# Designing a minibinder for a HigB family toxin

The target is a bacterial HigB family toxin from a type II toxin-antitoxin system.

Target sequence: MLHRLSGSDIFSRRIVSRRALRSFVESPKGQKGGAALKAGLDAWYHEVSKANWLSSADIKKRYAHASIVNSQRVVFNIKGNDYRLITAVDFQRGTVWIKWIGTHRDYNDIDAATVEYE

Starting binder: SKEEKMKEFMAIMKDRSQYPKQTSKMMTKEAEDLAKKGDLEDAKETSEELRETLAFMAAEMKQIAKLFMQ

Every structure and effect on binding described here comes from computation, not experiment.

## p.Ile64Val

Ile64, in the binder's second helix, rests against target Leu5. Is p.Ile64Val neutral for binding? Yes, it is predicted to be. Val64 only grazes target Leu2, suggesting that the Leu5 contact is dispensable. The starting design remains the template, the best design so far.

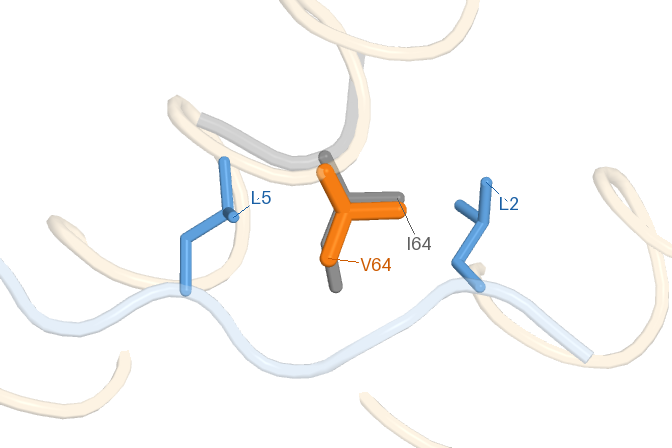
Binder swap p.Ile64Val near target Leu2 and Leu5, with the old side chain gray, the new one orange and target residues blue. Throughout, dashed lines are the polar contacts of just the one model drawn; the description keeps to bonds found in a majority of the models.

## p.Phe56Glu

Phe56, also in the second helix, lies against target Phe11, Arg14 and Gly94. Does the p.Phe56Glu variant lose affinity? Yes, the predicted loss is large, and no reliable complex emerges. A carboxylate probably cannot replace the ring's broad packing surface.

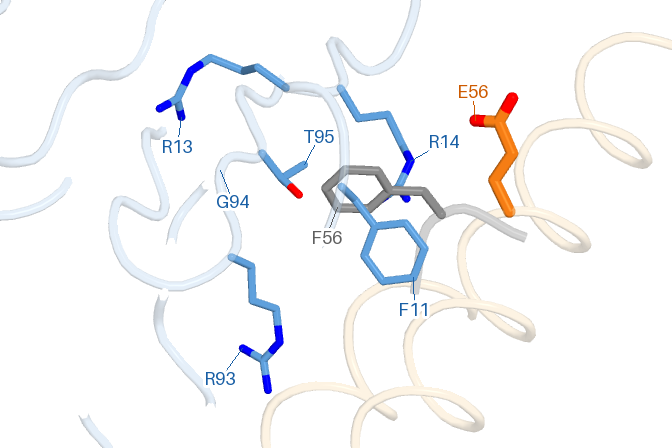
p.Phe56Glu near target Phe11, Arg14 and Gly94.

## p.Asp42Thr

The second helix's Asp42 touches target Arg19 and forms a salt bridge with target Arg22. Could p.Asp42Thr boost binding? No, predicted binding drops sharply, leaving the binder's placement uncertain. Losing a negative charge beside two arginines is a plausible cause.

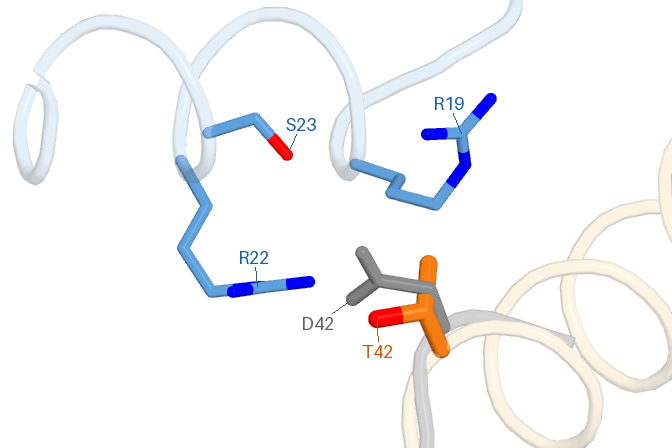
p.Asp42Thr, overlaid on the template's pose, near target Arg19 and Arg22.

## p.Glu49Ser

Glu49, midway along the second helix, pairs with target Arg18 and hydrogen-bonds to Ser17 and the neighboring target backbone. Does the p.Glu49Ser variant hold on as well as before? No, its predicted hold is far weaker, with no dependable binding arrangement. Serine probably lacks the charge and reach this network needs.

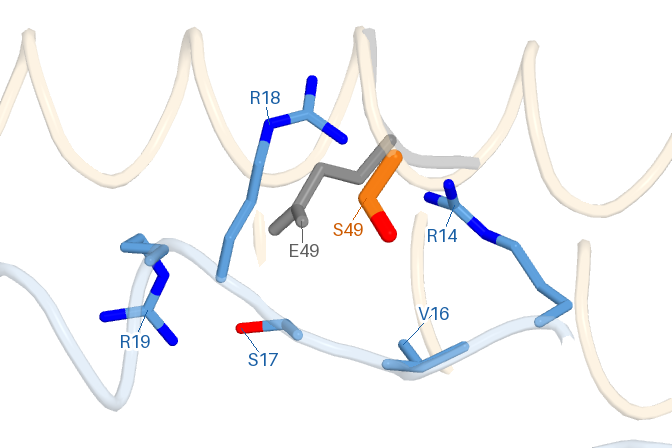
p.Glu49Ser, overlaid on the template's pose, near target Arg14, Ser17 and Arg18.

## p.Glu49Lys

The template's Glu49 also contacts target Arg14 and Arg19. How does the p.Glu49Lys variant compare in affinity? It is predicted to fall far short, and cannot be placed with confidence. The target's arginines likely repel the lysine.

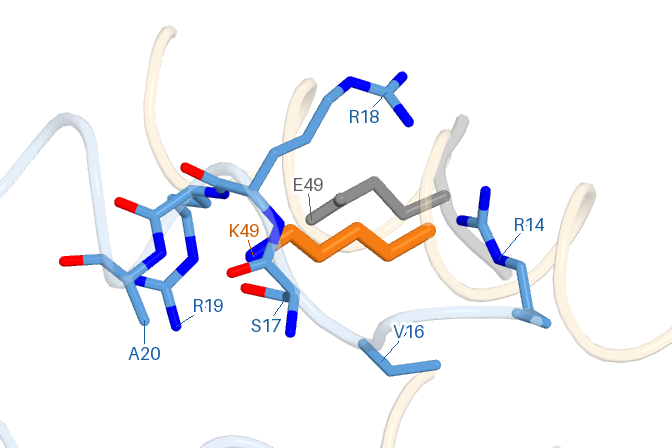
p.Glu49Lys, overlaid on the template's pose, near target Arg14, Arg18 and Arg19.

## p.Asp42Tyr

Binder Asp42 sits against target Arg19 and Arg22. What happens when the binder carries p.Asp42Tyr? Predicted binding deteriorates severely, and no convincing complex forms. Aromatic rings can stack on arginine, but here that apparently cannot replace a compact acid.

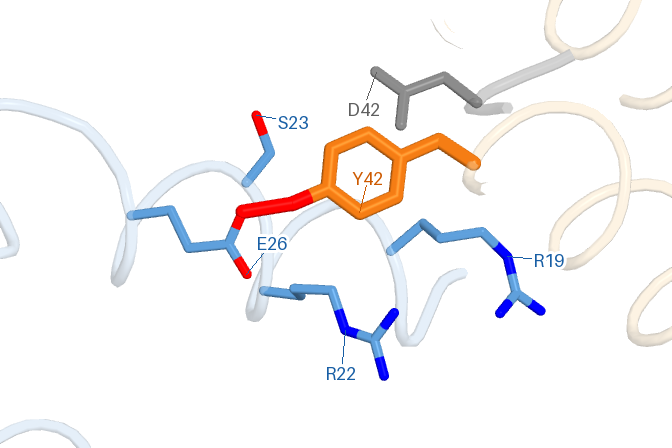
p.Asp42Tyr near target Arg19 and Arg22.

## p.Glu52Lys

Glu52, in the second helix, forms salt bridges with target Arg14 and Arg18. Is p.Glu52Lys a neutral change? No, it is predicted to be highly detrimental, leaving the binding geometry unresolved. Reversing the charge probably turns attraction into repulsion.

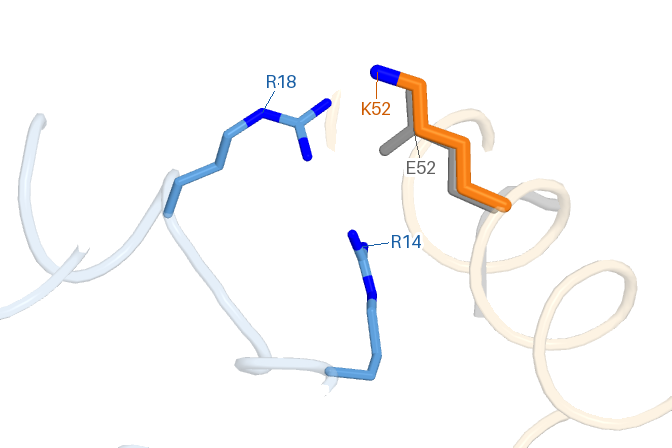
p.Glu52Lys, overlaid on the template's pose, near target Arg14 and Arg18.

## p.Glu45Ala

The second helix's Glu45 leans on target Arg19 and pairs with Arg22. Does the p.Glu45Ala variant lose affinity? Yes, the computed loss is large, with no trustworthy placement. Alanine adds neither bulk nor charge, so the glutamate's own interactions appear important.

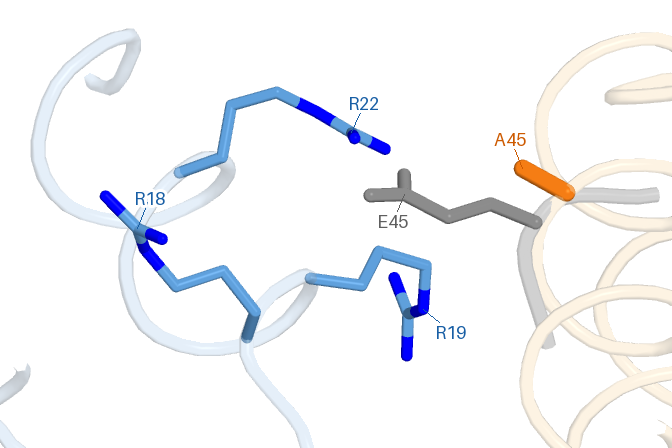
p.Glu45Ala near target Arg18, Arg19 and Arg22.

## p.Glu30Asp

From the first helix, Glu30 forms a salt bridge with target Arg19. Could p.Glu30Asp strengthen binding? No, predicted binding declines. Asp30 makes no lasting target contact, probably because it is too short. Binder Met27 also leaves target Trp97, and new contacts with target Ser12 and Ile10 do not compensate.

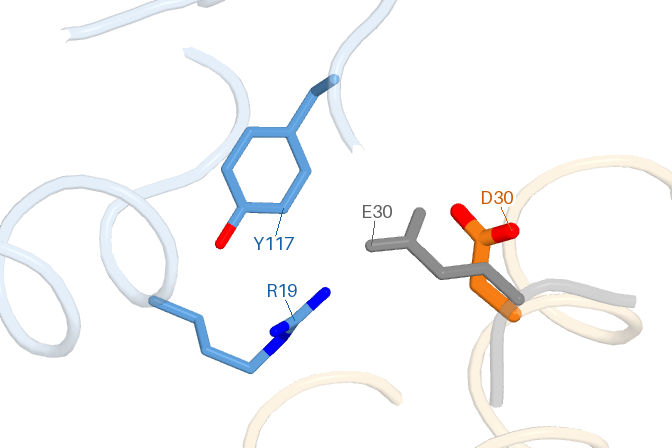
p.Glu30Asp near target Arg19 and Tyr117.

## p.Gln63Lys

Gln63, late in the second helix, only brushes target Leu5 and Ile10. Does the p.Gln63Lys variant hold on as well as before? Yes, and it is predicted to hold on better. Lys63 merely skims target Phe11, so contacts do not explain the gain. This variant becomes the template.

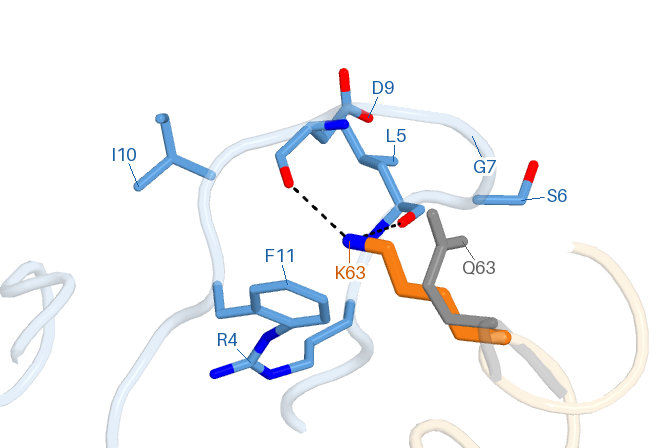
p.Gln63Lys near target Leu5, Ile10 and Phe11.

## p.Glu49Asp

In this template, Glu49 forms salt bridges with target Arg14 and Arg18. How does the p.Glu49Asp variant compare? Its predicted affinity matches closely. Asp49 loses the Arg18 bridge but keeps the Arg14 bridge, the Ser17 contact and the backbone hydrogen bonds. Given the serine and lysine results, charge seems to matter more than length. The template is unchanged.

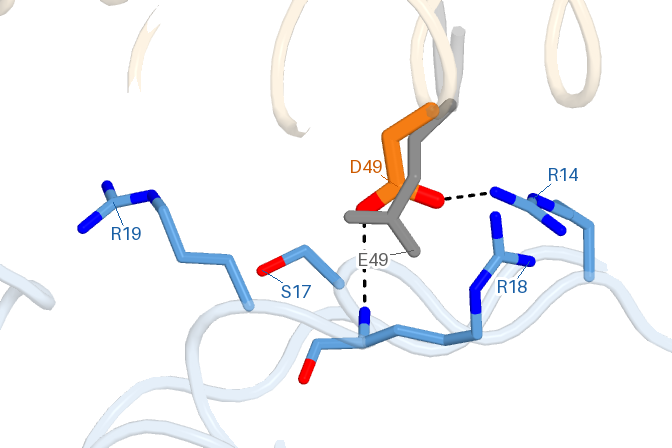
p.Glu49Asp near target Arg14, Ser17 and Arg18.

## p.Glu49Asp/p.Phe56Trp/p.Leu67Ile

Along the template's second helix, Glu49 pairs with target Arg14 and Arg18, Phe56 touches target Ser12, Arg14 and Gly94, and Leu67 has no persistent partner. What happens with p.Glu49Asp/p.Phe56Trp/p.Leu67Ile? Predicted binding improves, and all three swaps enter the template.

Asp49 keeps both salt bridges. Trp56 hydrogen-bonds to target Ser12 and extends its packing to Arg13 and Thr95, while Ile67 meets target Ile10. The larger ring and added nonpolar contact may help, but no single swap can take the credit, and p.Glu49Asp alone was neutral.

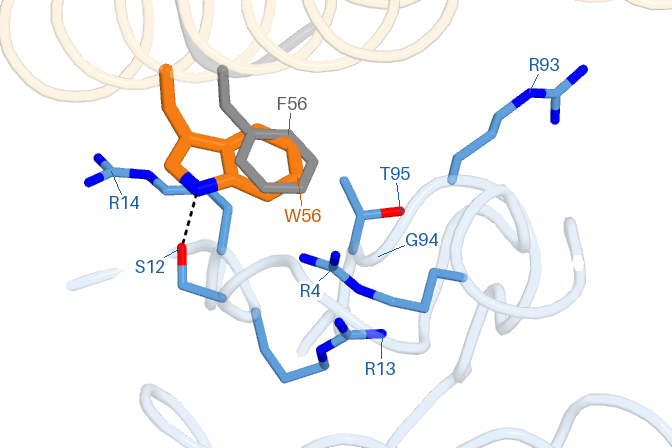
p.Phe56Trp near target Ser12, Arg13, Arg14, Gly94 and Thr95.

## p.Glu52Ala

Binder Glu52 still bridges target Arg14 and Arg18. Is p.Glu52Ala neutral? No, it is predicted to be detrimental. Ala52 scarcely reaches Arg14, and binder Asp49 loses its hydrogen bond to the Arg18 backbone. Together with the lysine result, this suggests that the negative charge itself helps.

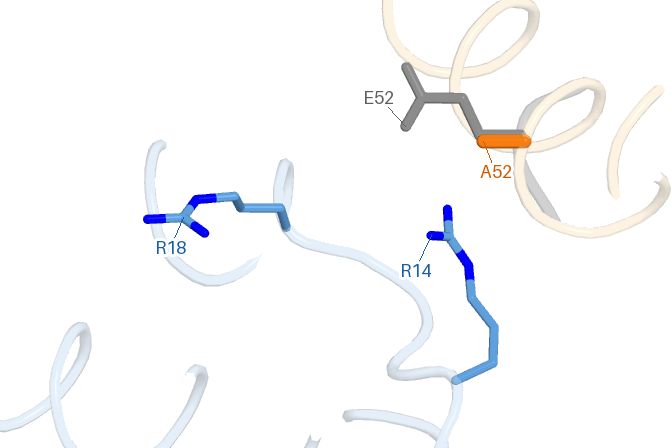
p.Glu52Ala near target Arg14 and Arg18.

## p.Glu60Asp

Glu60, in the second helix, rests on target Phe11. Does the p.Glu60Asp variant lose affinity? No, predicted affinity is essentially preserved. Asp60 only grazes target Arg93, so the Phe11 contact seems to contribute little. The template keeps Glu60.

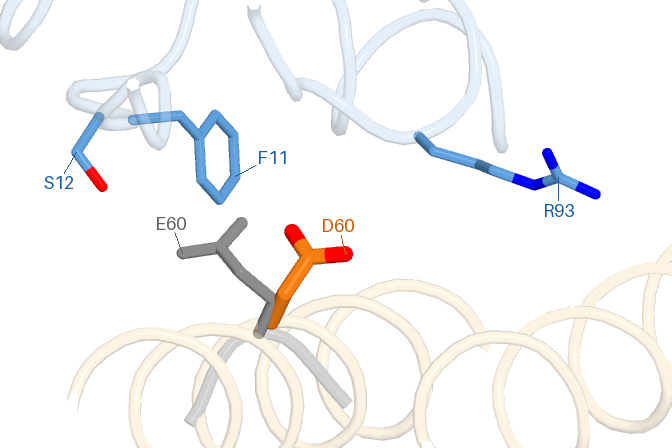
p.Glu60Asp near target Phe11, Ser12 and Arg93.

## p.Asp42Glu

Binder Asp42 still touches target Arg19 and pairs with Arg22. Could p.Asp42Glu boost binding? No, predicted binding falls steeply. Glu42 touches Arg19 but loses the salt bridge, and binder Leu34, Glu45 and Asp49 also lose contacts. With threonine and tyrosine faring poorly too, this site seems to need both aspartate's charge and its short length.

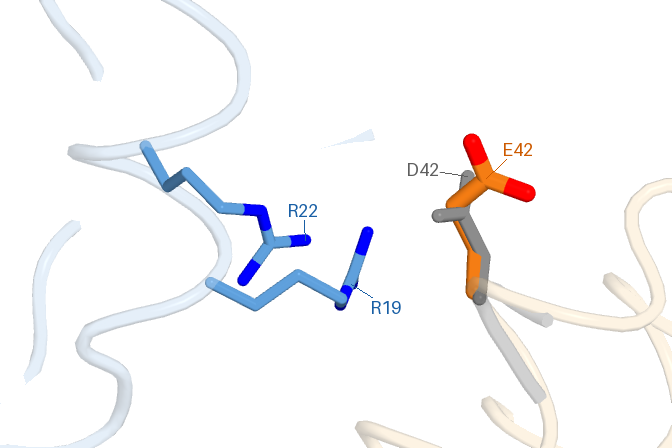
p.Asp42Glu near target Arg19 and Arg22.

## p.Pro20Ala

Pro20, in the first helix, has no stable contact with the target. Does the p.Pro20Ala variant hold on as well as before? Yes, and its predicted hold improves, making it the template. Ala20 has no steady partner either, but binder Arg16 now lies against target Gln92, and binder Ile64 against target Leu5. Removing proline may regularize the helix, an indirect benefit despite Arg16 nearing the like-charged target Arg93.

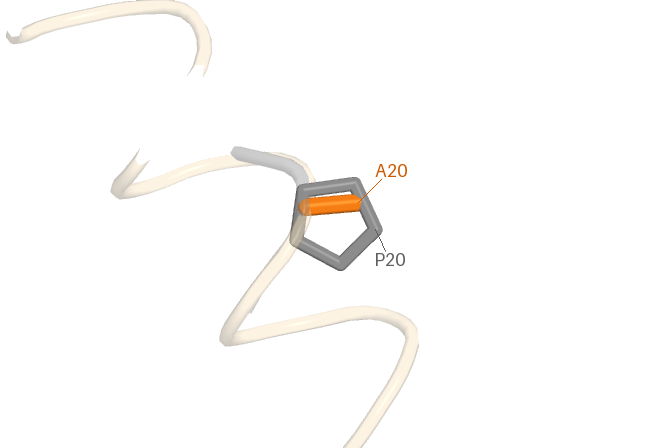
p.Pro20Ala, with no target residue close enough to be drawn.

## What this target wants from a binder

The best design carries p.Pro20Ala/p.Glu49Asp/p.Phe56Trp/p.Gln63Lys/p.Leu67Ile. It is predicted to bind far better than the starting design, through a confidently modelled interface.

Final binder: SKEEKMKEFMAIMKDRSQYAKQTSKMMTKEAEDLAKKGDLEDAKETSEDLRETLAWMAAEMKKIAKIFMQ

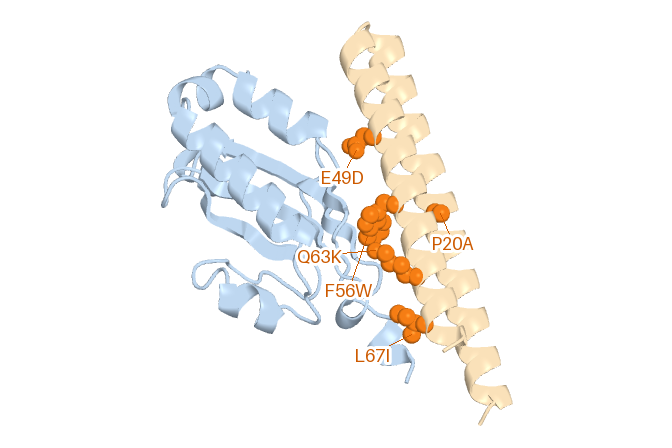
The final complex, with the target pale blue, the binder pale orange and side chains that differ from the start as orange spheres.

Above all, the predictions favor acidic binder residues facing target Arg14, Arg18, Arg19 and Arg22: glutamate at 30, 45 and 52, aspartate at 42, and either acid at 49. They also favor an aromatic ring at binder position 56, against target Arg14 and Gly94. Lys63 and Ala20 help without making firm contacts, while positions 60 and 64 tolerate slightly shorter side chains.

The first helix supplies further modelled contacts that no swap tests. Binder Tyr19, Thr23, Met26 and Met27 gather around target Trp97, Asp15 pairs with target Arg93, and Glu8 and Ile12 cover target Leu2.

The predictions argue against removing or reversing the negative charges facing the arginine cluster, or putting an acid at 56. Keeping the charge is not always enough, since lengthening Asp42 or shortening Glu30 also weakens predicted binding.